User: How does a helical minibinder grip a surface that mixes exposed hydrophobic side chains with acidic ones? The target is PTS glucose transporter subunit IIA from Cutibacterium granulosum, possibly just one domain of it.

Target sequence: ATPADVPMGHGGPEPTSSDADQALIQITSPVAGRALPIEEVPDPVFSTGVVGQGIAIDPTSTTVVAPATGTVLTAPDSGHALGLKLDNGVELLIHIGIDTVELDGKGFDVHVKAGEAFRAGQPLVTFDPQIIKEAGYSNITPVLVTNGFAFTTVEGHPADTVTTESQVITVTR

Starting binder: EEEEEEEDDEEEEEKKKRRRRRRKMMRMRILFMLAPLYNYVRGRKDKSSGEEADELEELLEMIRMMMLMYLIQL

Computed backbone of the complex, before any changes:
């Protein structure tokens, strides 16, 4: 009998080598920092997974970049959140900080608009973490797959340090 | 007079905090309702075909966009 407990999705992605490997989608971090399980987000809308699985980033950089090529679903002028449709089929919410809608755009510089196409690595929003902190809000940034039910699995990969080149979410078709 | 003004400012600030908390709770309740609705409609779409599947896909898109609209209010 084959080992039933071999965790194919545990511990991150393997190199692609066949058509079956095209079933894996790797999402890089949109911002450098510490990658945390979503259960550690100080907000139950994000931490319970009810609206999506993914990862949370405690940022050490100040520009959110596109993890892949795609189009903008929503980019409010307040700049605190982004909805993205990636060309790989993943739809992603990036919510910069917690309760940061209350800043009304203070500390955020939005570089894109709804409907706009973007390339992998393209700057989307620049933010000031000190303004967020001084307002009394957390900088913790959920990165959630909002169409996760379209896929077999969505798994976040916590890590002490990630860059914008680090894979933080694996999506299995 | 000066103490009275400080008490009025403190009361007004507390009222603002209560209003923000209520708005956030309403948004959270709506999101917690929309997510299971989305899953229900998706389940129906997965069991459908043709025009019905297309109509359910449009409904799924609308629900997803509504959820996104509420998520960006946090």
């Amino acid at each position: 009998a084959t080992p039933a407990d071999v965790p194919m999705g545990h511990g991150g992605p393997e190199p692609t080598s066949s058509d079956a490997d095209q079933a894996l989608i790797q999402i890089t971090s949109p911002v450098a920092g510490r990658a945390l399980p979503i259960e550690e987000v100080p907000d139950p809308v994000f931490s319970t997974g009810v609206v999506g699985q993914g990862i949370a980033i405690d940022p050490t950089s100040t520009t959110v970049v596109a993890p892949a090529t795609g189009t903008v679903l929503t980019a409010p002028d307040s700049g605190h959140a982004l909805g993205l449709k990636l060309d790989n089929g993943v739809e992603l919410l990036i919510h910069i900080g917690i309760d940061t809608v209350e800043l009304d755009g203070k500390g955020f510089d939005v570089h894109v608009k709804a409907g706009e196409a973007f390339r992998a690595g393209q700057p989307l929003v620049t933010f000031d973490p000190q303004i967020i902190k001084e307002a009394g809000y957390s900088n913790i940034t959920p990165v959630l797959v909002t169409n996760g039910f379209a896929f077999t699995t969505v798994e976040g990969h916590p890590a002490d340090t990630v860059t914008t080149e680090s894979q933080v979410i694996t999506v299995t078709r | 007079e000066e103490e009275e003004e400080e008490e009025d400012d403190e009361e007004e600030e507390e009222k603002k905090k209560r209003r923000r908390r209520r708005r956030k709770m309403m948004r959270m309740r709506i999101l917690f309702m929309l997510a299971p609705l989305y899953n229900y409609v998706r389940g129906r779409k997965d069991k459908s075909s043709g025009e019905e599947a297309d109509e359910l896909e449009e409904l799924l898109e609308m629900i997803r966009m509504m959820m996104l609209m509420y998520l960006i209010q946090l």

Reply: It has to cover nonpolar groups without stranding charges away from water or a partner. Here the binder lays two helices and its C-terminus across the target's helices, strands and loops. All structures and binding outcomes here are computational estimates, and none has been measured. Each step is compared with the incumbent, the best design so far.

User: Binder Ile72, in helix 2, packs against target Pro76 and Ala81, with a backbone hydrogen bond to His80. Does Ile72Ser make the binder less effective?

Reply: Yes, far less effective, by prediction. Serine keeps target Pro76 and the hydrogen bond but loses Ala81, and binder Leu68 leaves target Thr74. A small polar side chain probably underfills this spot.

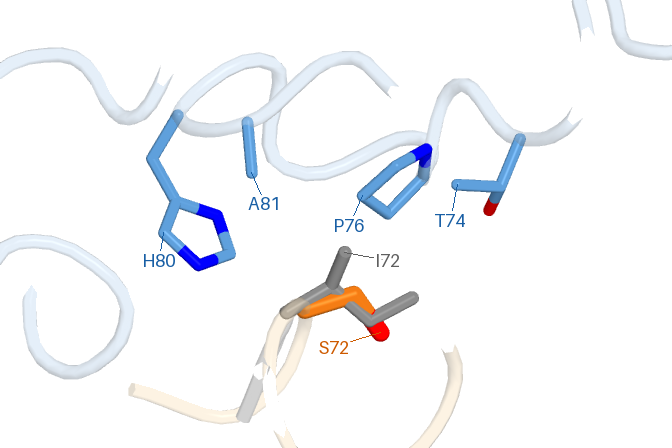
Ile72Ser near target Thr74, Pro76, His80 and Ala81, with the old side chain gray, the new one orange and target residues blue. These views use one predicted model apiece and draw its polar contacts as dashes; the discussion ignores those that don't recur across predictions.

User: The binder's terminal Leu74 touches target Val45, Phe46 and His95, and hydrogen-bonds backbone to backbone with Asp99. Is changing it along with Ile72, as Ile72Glu/Leu74Pro, likely to hurt?

Reply: Yes, it likely hurts badly. The pose shifts: binder Glu72 moves to target Thr74 and Leu93, while Pro74 merely grazes target Ser78 and Val101. Charge on a nonpolar patch and proline's missing backbone NH are both plausible causes.

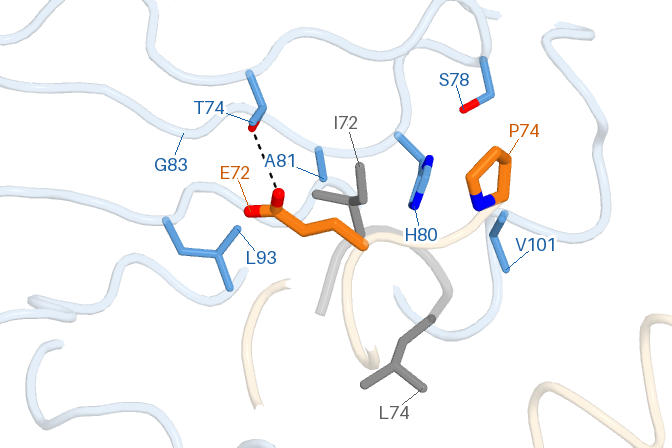
Ile72Glu/Leu74Pro with target Thr74, Ser78, His80, Leu93 and Val101.

User: In helix 2, Met67 has no steady target contact and Leu68 touches target Thr74. Would Met67Gln/Leu68Phe disrupt binding?

Reply: Yes, predicted binding weakens. Gln67 stays unengaged, and Phe68 reaches target Leu73, Thr74, Gly83 and Thr146, yet binder Met28 loses target Pro44. The ring may nudge the binder out of place, though the glutamine could also be responsible.

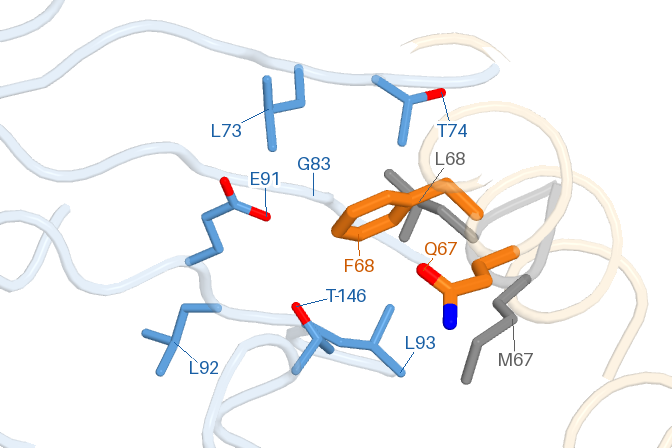
Met67Gln/Leu68Phe with target Leu73, Thr74, Gly83 and Thr146.

User: Binder Leu71, in helix 2, rests on target Val51 and Leu93. Is Leu71Val an upgrade over the incumbent?

Reply: No, it's a predicted sideways move. Valine keeps both partners and picks up target Phe46, which binder Leu74 loses. The hydrophobic coverage seems simply redistributed.

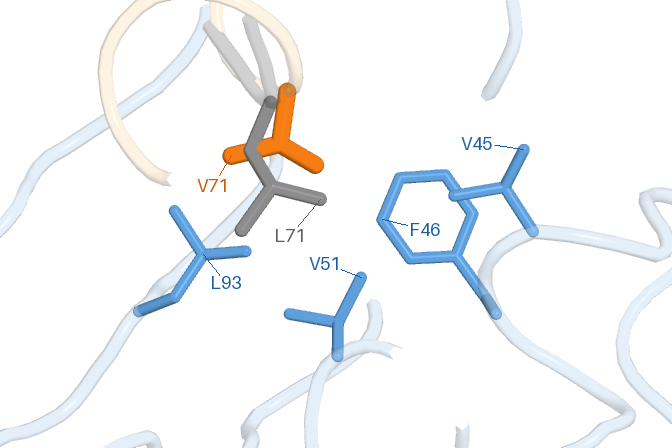
Leu71Val among target Val45, Phe46, Val51 and Leu93.

User: Binder Met28, in helix 1, contacts target Pro44 and Val45, beside the patch under Leu74. What's the verdict on Met28Phe/Leu74Thr?

Reply: Unfavorable, with much weaker binding expected. No reliable pose emerges, so contacts can't explain it. A rigid ring at 28 or added polarity at 74 could each disturb packing around target Val45.

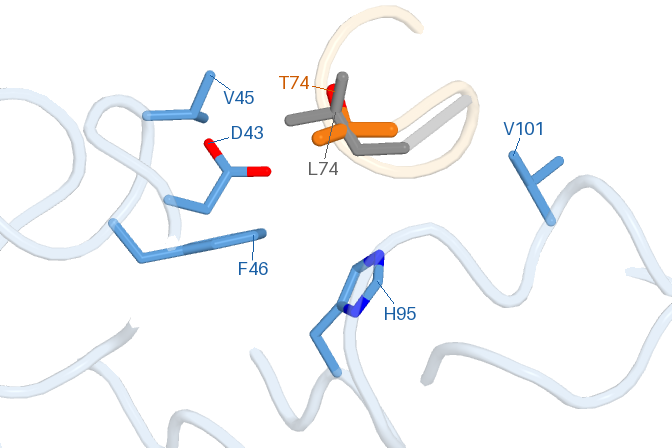
Leu74Thr with target Asp43, Val45, Phe46, His95 and Val101.

User: Binder Arg42, in helix 1, leans on target Phe149. Does Arg42Leu make the binder less effective?

Reply: No, it's about equally effective in the model. Leucine also meets target Phe149, suggesting that in this design the contact depends on arginine's hydrocarbon stretch rather than its charge.

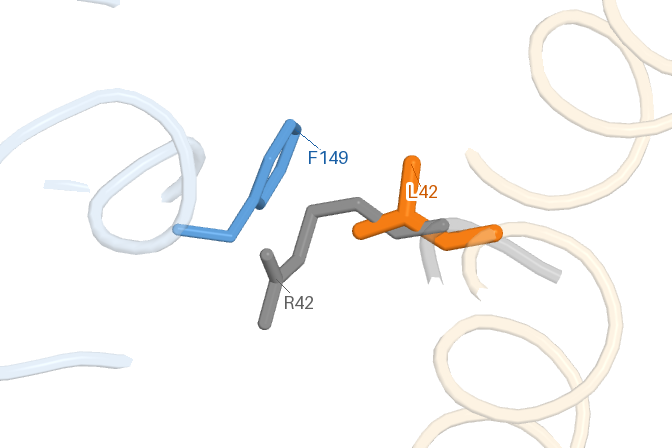
Arg42Leu beside target Phe149.

User: Binder Lys24, in helix 1, forms salt bridges with target Asp43 and Asp99. Is Lys24Pro likely to hurt the interaction?

Reply: Yes, probably severely, and the complex can't be placed with confidence. Proline removes the charge and also interrupts helical hydrogen bonding, so the damage may lie in the binder's own structure.

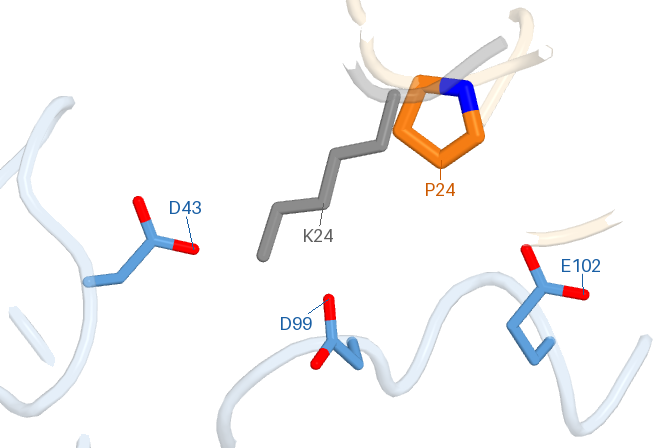
Lys24Pro, laid onto the earlier design's pose, with target Asp43, Asp99 and Glu102.

User: Binder Ala35, in helix 1, sits against target Val50, and Leu68 against target Thr74. Would Ala35Asp/Leu68Val disrupt binding?

Reply: Yes, heavy disruption is predicted, with no trustworthy pose. Pressing a carboxylate against valine should be costly, but the shorter side chain at 68 may contribute too.

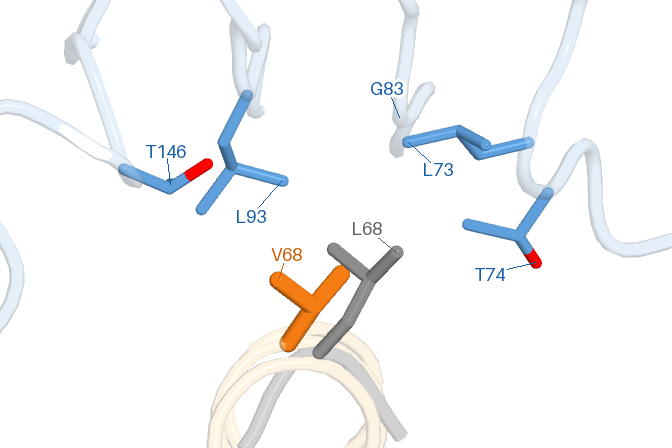
Leu68Val with target Leu73, Thr74, Gly83, Leu93 and Thr146.

User: Binder Met65, in helix 2, makes no lasting target contact. Is Met65Phe an upgrade?

Reply: No, it's computed to be about level. Phenylalanine finds no steady partner either, so its extra bulk presumably goes unused.

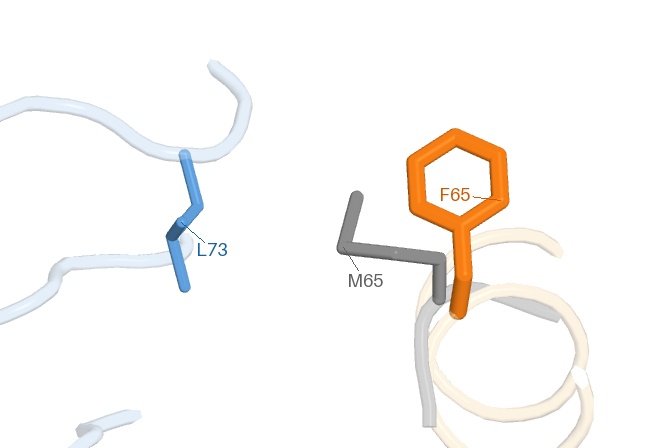
Met65Phe near target Leu73.

User: Binder Arg64, in helix 2, forms a salt bridge with target Glu91. What's the verdict on Arg64Val?

Reply: Favorable: predicted binding improves, and this becomes the incumbent. Valine packs against target Thr146 and Phe149. Binder Tyr38 and Arg42 gain hydrogen bonds to the backbone of target Phe149 and Gly148, respectively, and binder Glu57 joins the packing on Phe149. A compact nonpolar residue apparently lets both helices settle around that ring, outweighing the lost salt bridge.

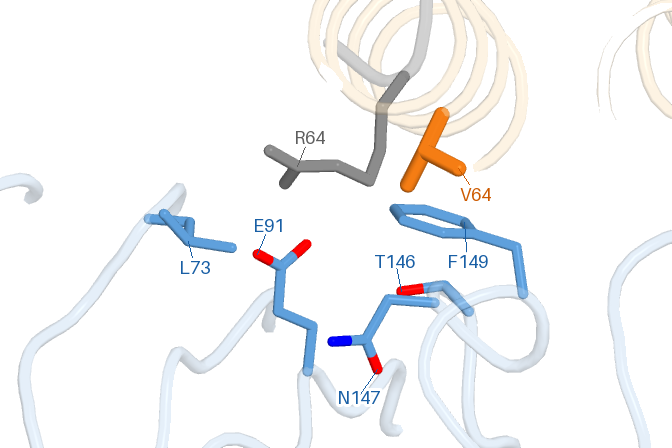
Arg64Val with target Leu73, Glu91, Thr146, Asn147 and Phe149.

User: In this incumbent, Phe32 of helix 1 covers target Pro44, Val45 and Val50. Does Phe32Pro make the binder less effective?

Reply: Yes, less effective, as modelled. Proline holds no steady contact, binder Lys24 loses its salt bridge to target Asp43, and Arg42 loses its hydrogen bond. Lost hydrophobic cover and a distorted helix are both likely factors.

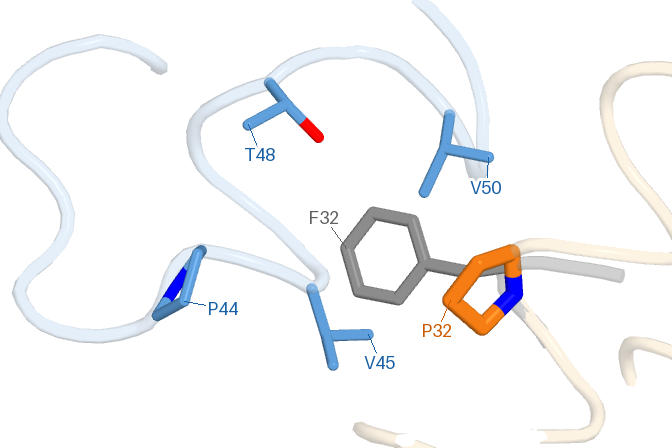
Phe32Pro with target Pro44, Val45, Thr48 and Val50.

User: Binder Leu60, in helix 2, touches target Phe149. Is changing it together with Phe32, as Phe32Asp/Leu60Ala, likely to hurt?

Reply: Yes, it likely hurts a great deal. Asp32 only brushes target Val50, and Ala60 has no steady partner. Both hydrophobic patches lose cover, which probably explains the drop, though the shares can't be separated.

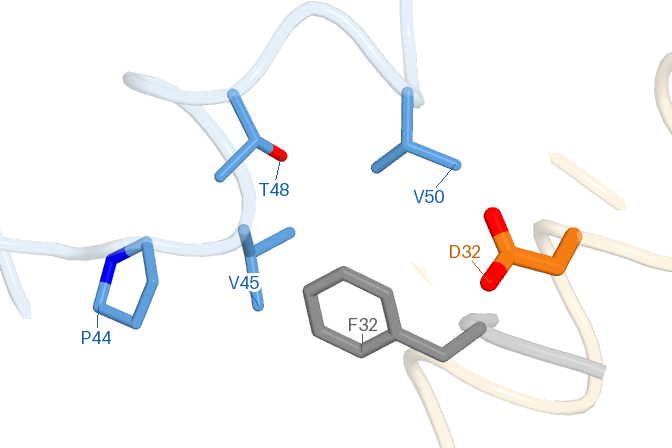
Phe32Asp with target Pro44, Val45, Thr48 and Val50.

User: Binder Arg42 now hydrogen-bonds to target Gly148, and both it and Glu61 of helix 2 contact target Phe149. Would Arg42Gln/Glu61Met disrupt binding?

Reply: Yes, predicted binding falls sharply. Both replacements still touch target Phe149, but the Gly148 bond disappears, as do binder Lys24's salt bridges. Leucine was tolerated at 42 before that bond existed, so arginine may matter more now. Still, the contacts don't fully explain so large a loss, and neither mutation is isolated.

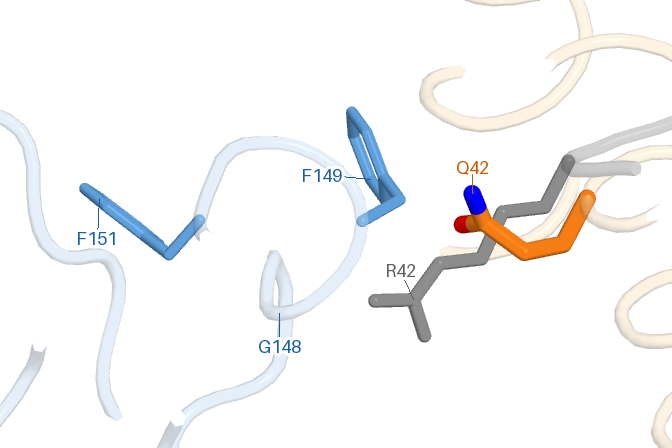
Arg42Gln with target Gly148, Phe149 and Phe151.

User: Binder Arg20, in helix 1, lies against target Glu102, and in the incumbent Leu74 touches just target Val45. Is Arg20Tyr/Leu74Ile an upgrade?

Reply: Yes, a large predicted upgrade, and it becomes the incumbent. Ile74 packs against target Val45 and Phe46 and forms a backbone hydrogen bond with Val101. Tyr20 has no steady contact, but binder Arg19 and Arg23 pair with target Glu102 and Asp99, respectively, while Lys24's salt bridges go. A better-seated terminus and rearranged charge pairs may both help, so neither mutation gets sole credit.

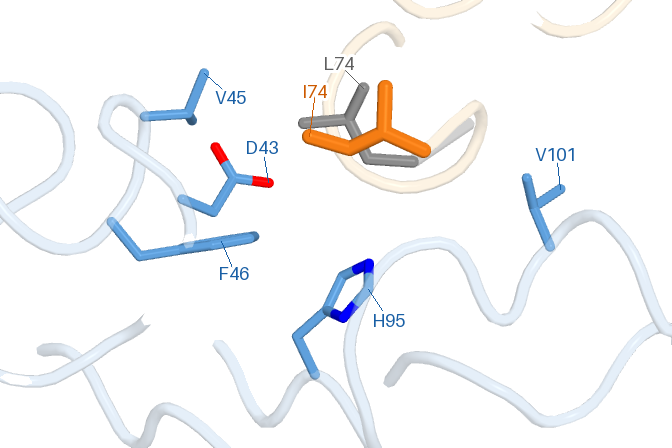
Leu74Ile with target Asp43, Val45, Phe46, His95 and Val101.

User: Binder Leu31, in helix 1, now rests on target Pro44 and Val45. What's the verdict on Leu31Ile?

Reply: Unfavorable, with far weaker predicted binding. Isoleucine trades target Pro44 for Val50. Binder Tyr20 moves onto target Asp99 and Glu102, and the salt bridges from Arg19 to Glu102 and Arg23 to Asp99 vanish. Branching closer to the backbone may shift the helix enough to upset those pairs.

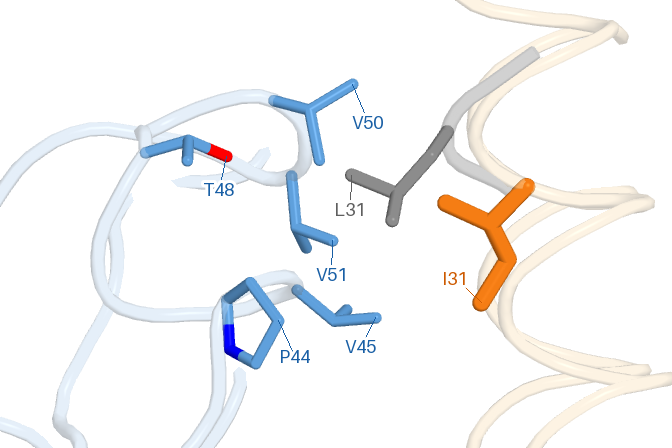
Leu31Ile with target Pro44, Val45, Thr48, Val50 and Val51.

User: Which design comes out best overall?

Reply: The one carrying Arg20Tyr/Arg64Val/Leu74Ile, which has a confidently modelled interface and is predicted to bind far better than the start.

Final binder: EEEEEEEDDEEEEEKKKRRYRRRKMMRMRILFMLAPLYNYVRGRKDKSSGEEADELEELLEMIVMMMLMYLIQI

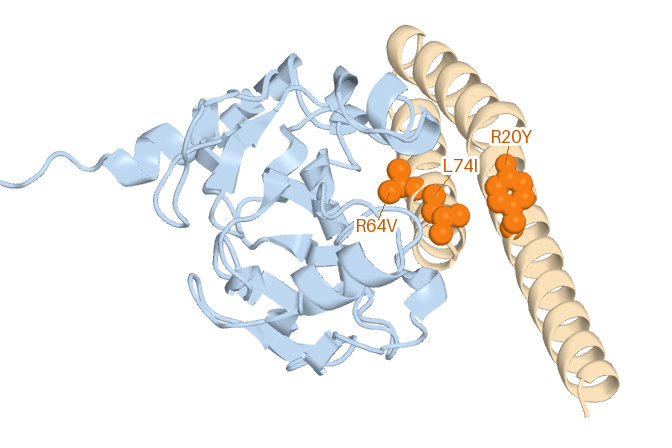
The whole final complex, target pale blue and binder pale orange, with side chains that differ from the start as orange spheres.

User: So what does this target want from a binder?

Reply: The predictions favor well-fitted hydrophobic side chains over two patches. Around target Pro44, Val45, Phe46, Val50 and Val51, that means binder Leu31, a small Ala35, leucine or valine at 71, and Ile74, whose backbone also bonds to the target. Phe32 looks worth keeping, although it has no steady contact in the final model. Around target Phe149, they favor a compact Val64, supported by Leu60 and by backbone-directed hydrogen bonds from Tyr38 and Arg42. Binder Leu68 and Ile72 add nonpolar cover near target Thr74 and Pro76, while Arg19, Arg23 and Arg27 supply positive charge to the acidic rim of target Asp43, Asp99 and Glu102.

They disfavor proline within helix 1, serine at 72 and isoleucine at 31. Acidic residues on the nonpolar patches also look risky, though those appear only in paired mutations. Shape seems to count as much as hydrophobicity, and an extra contact or salt bridge doesn't by itself mean better predicted binding.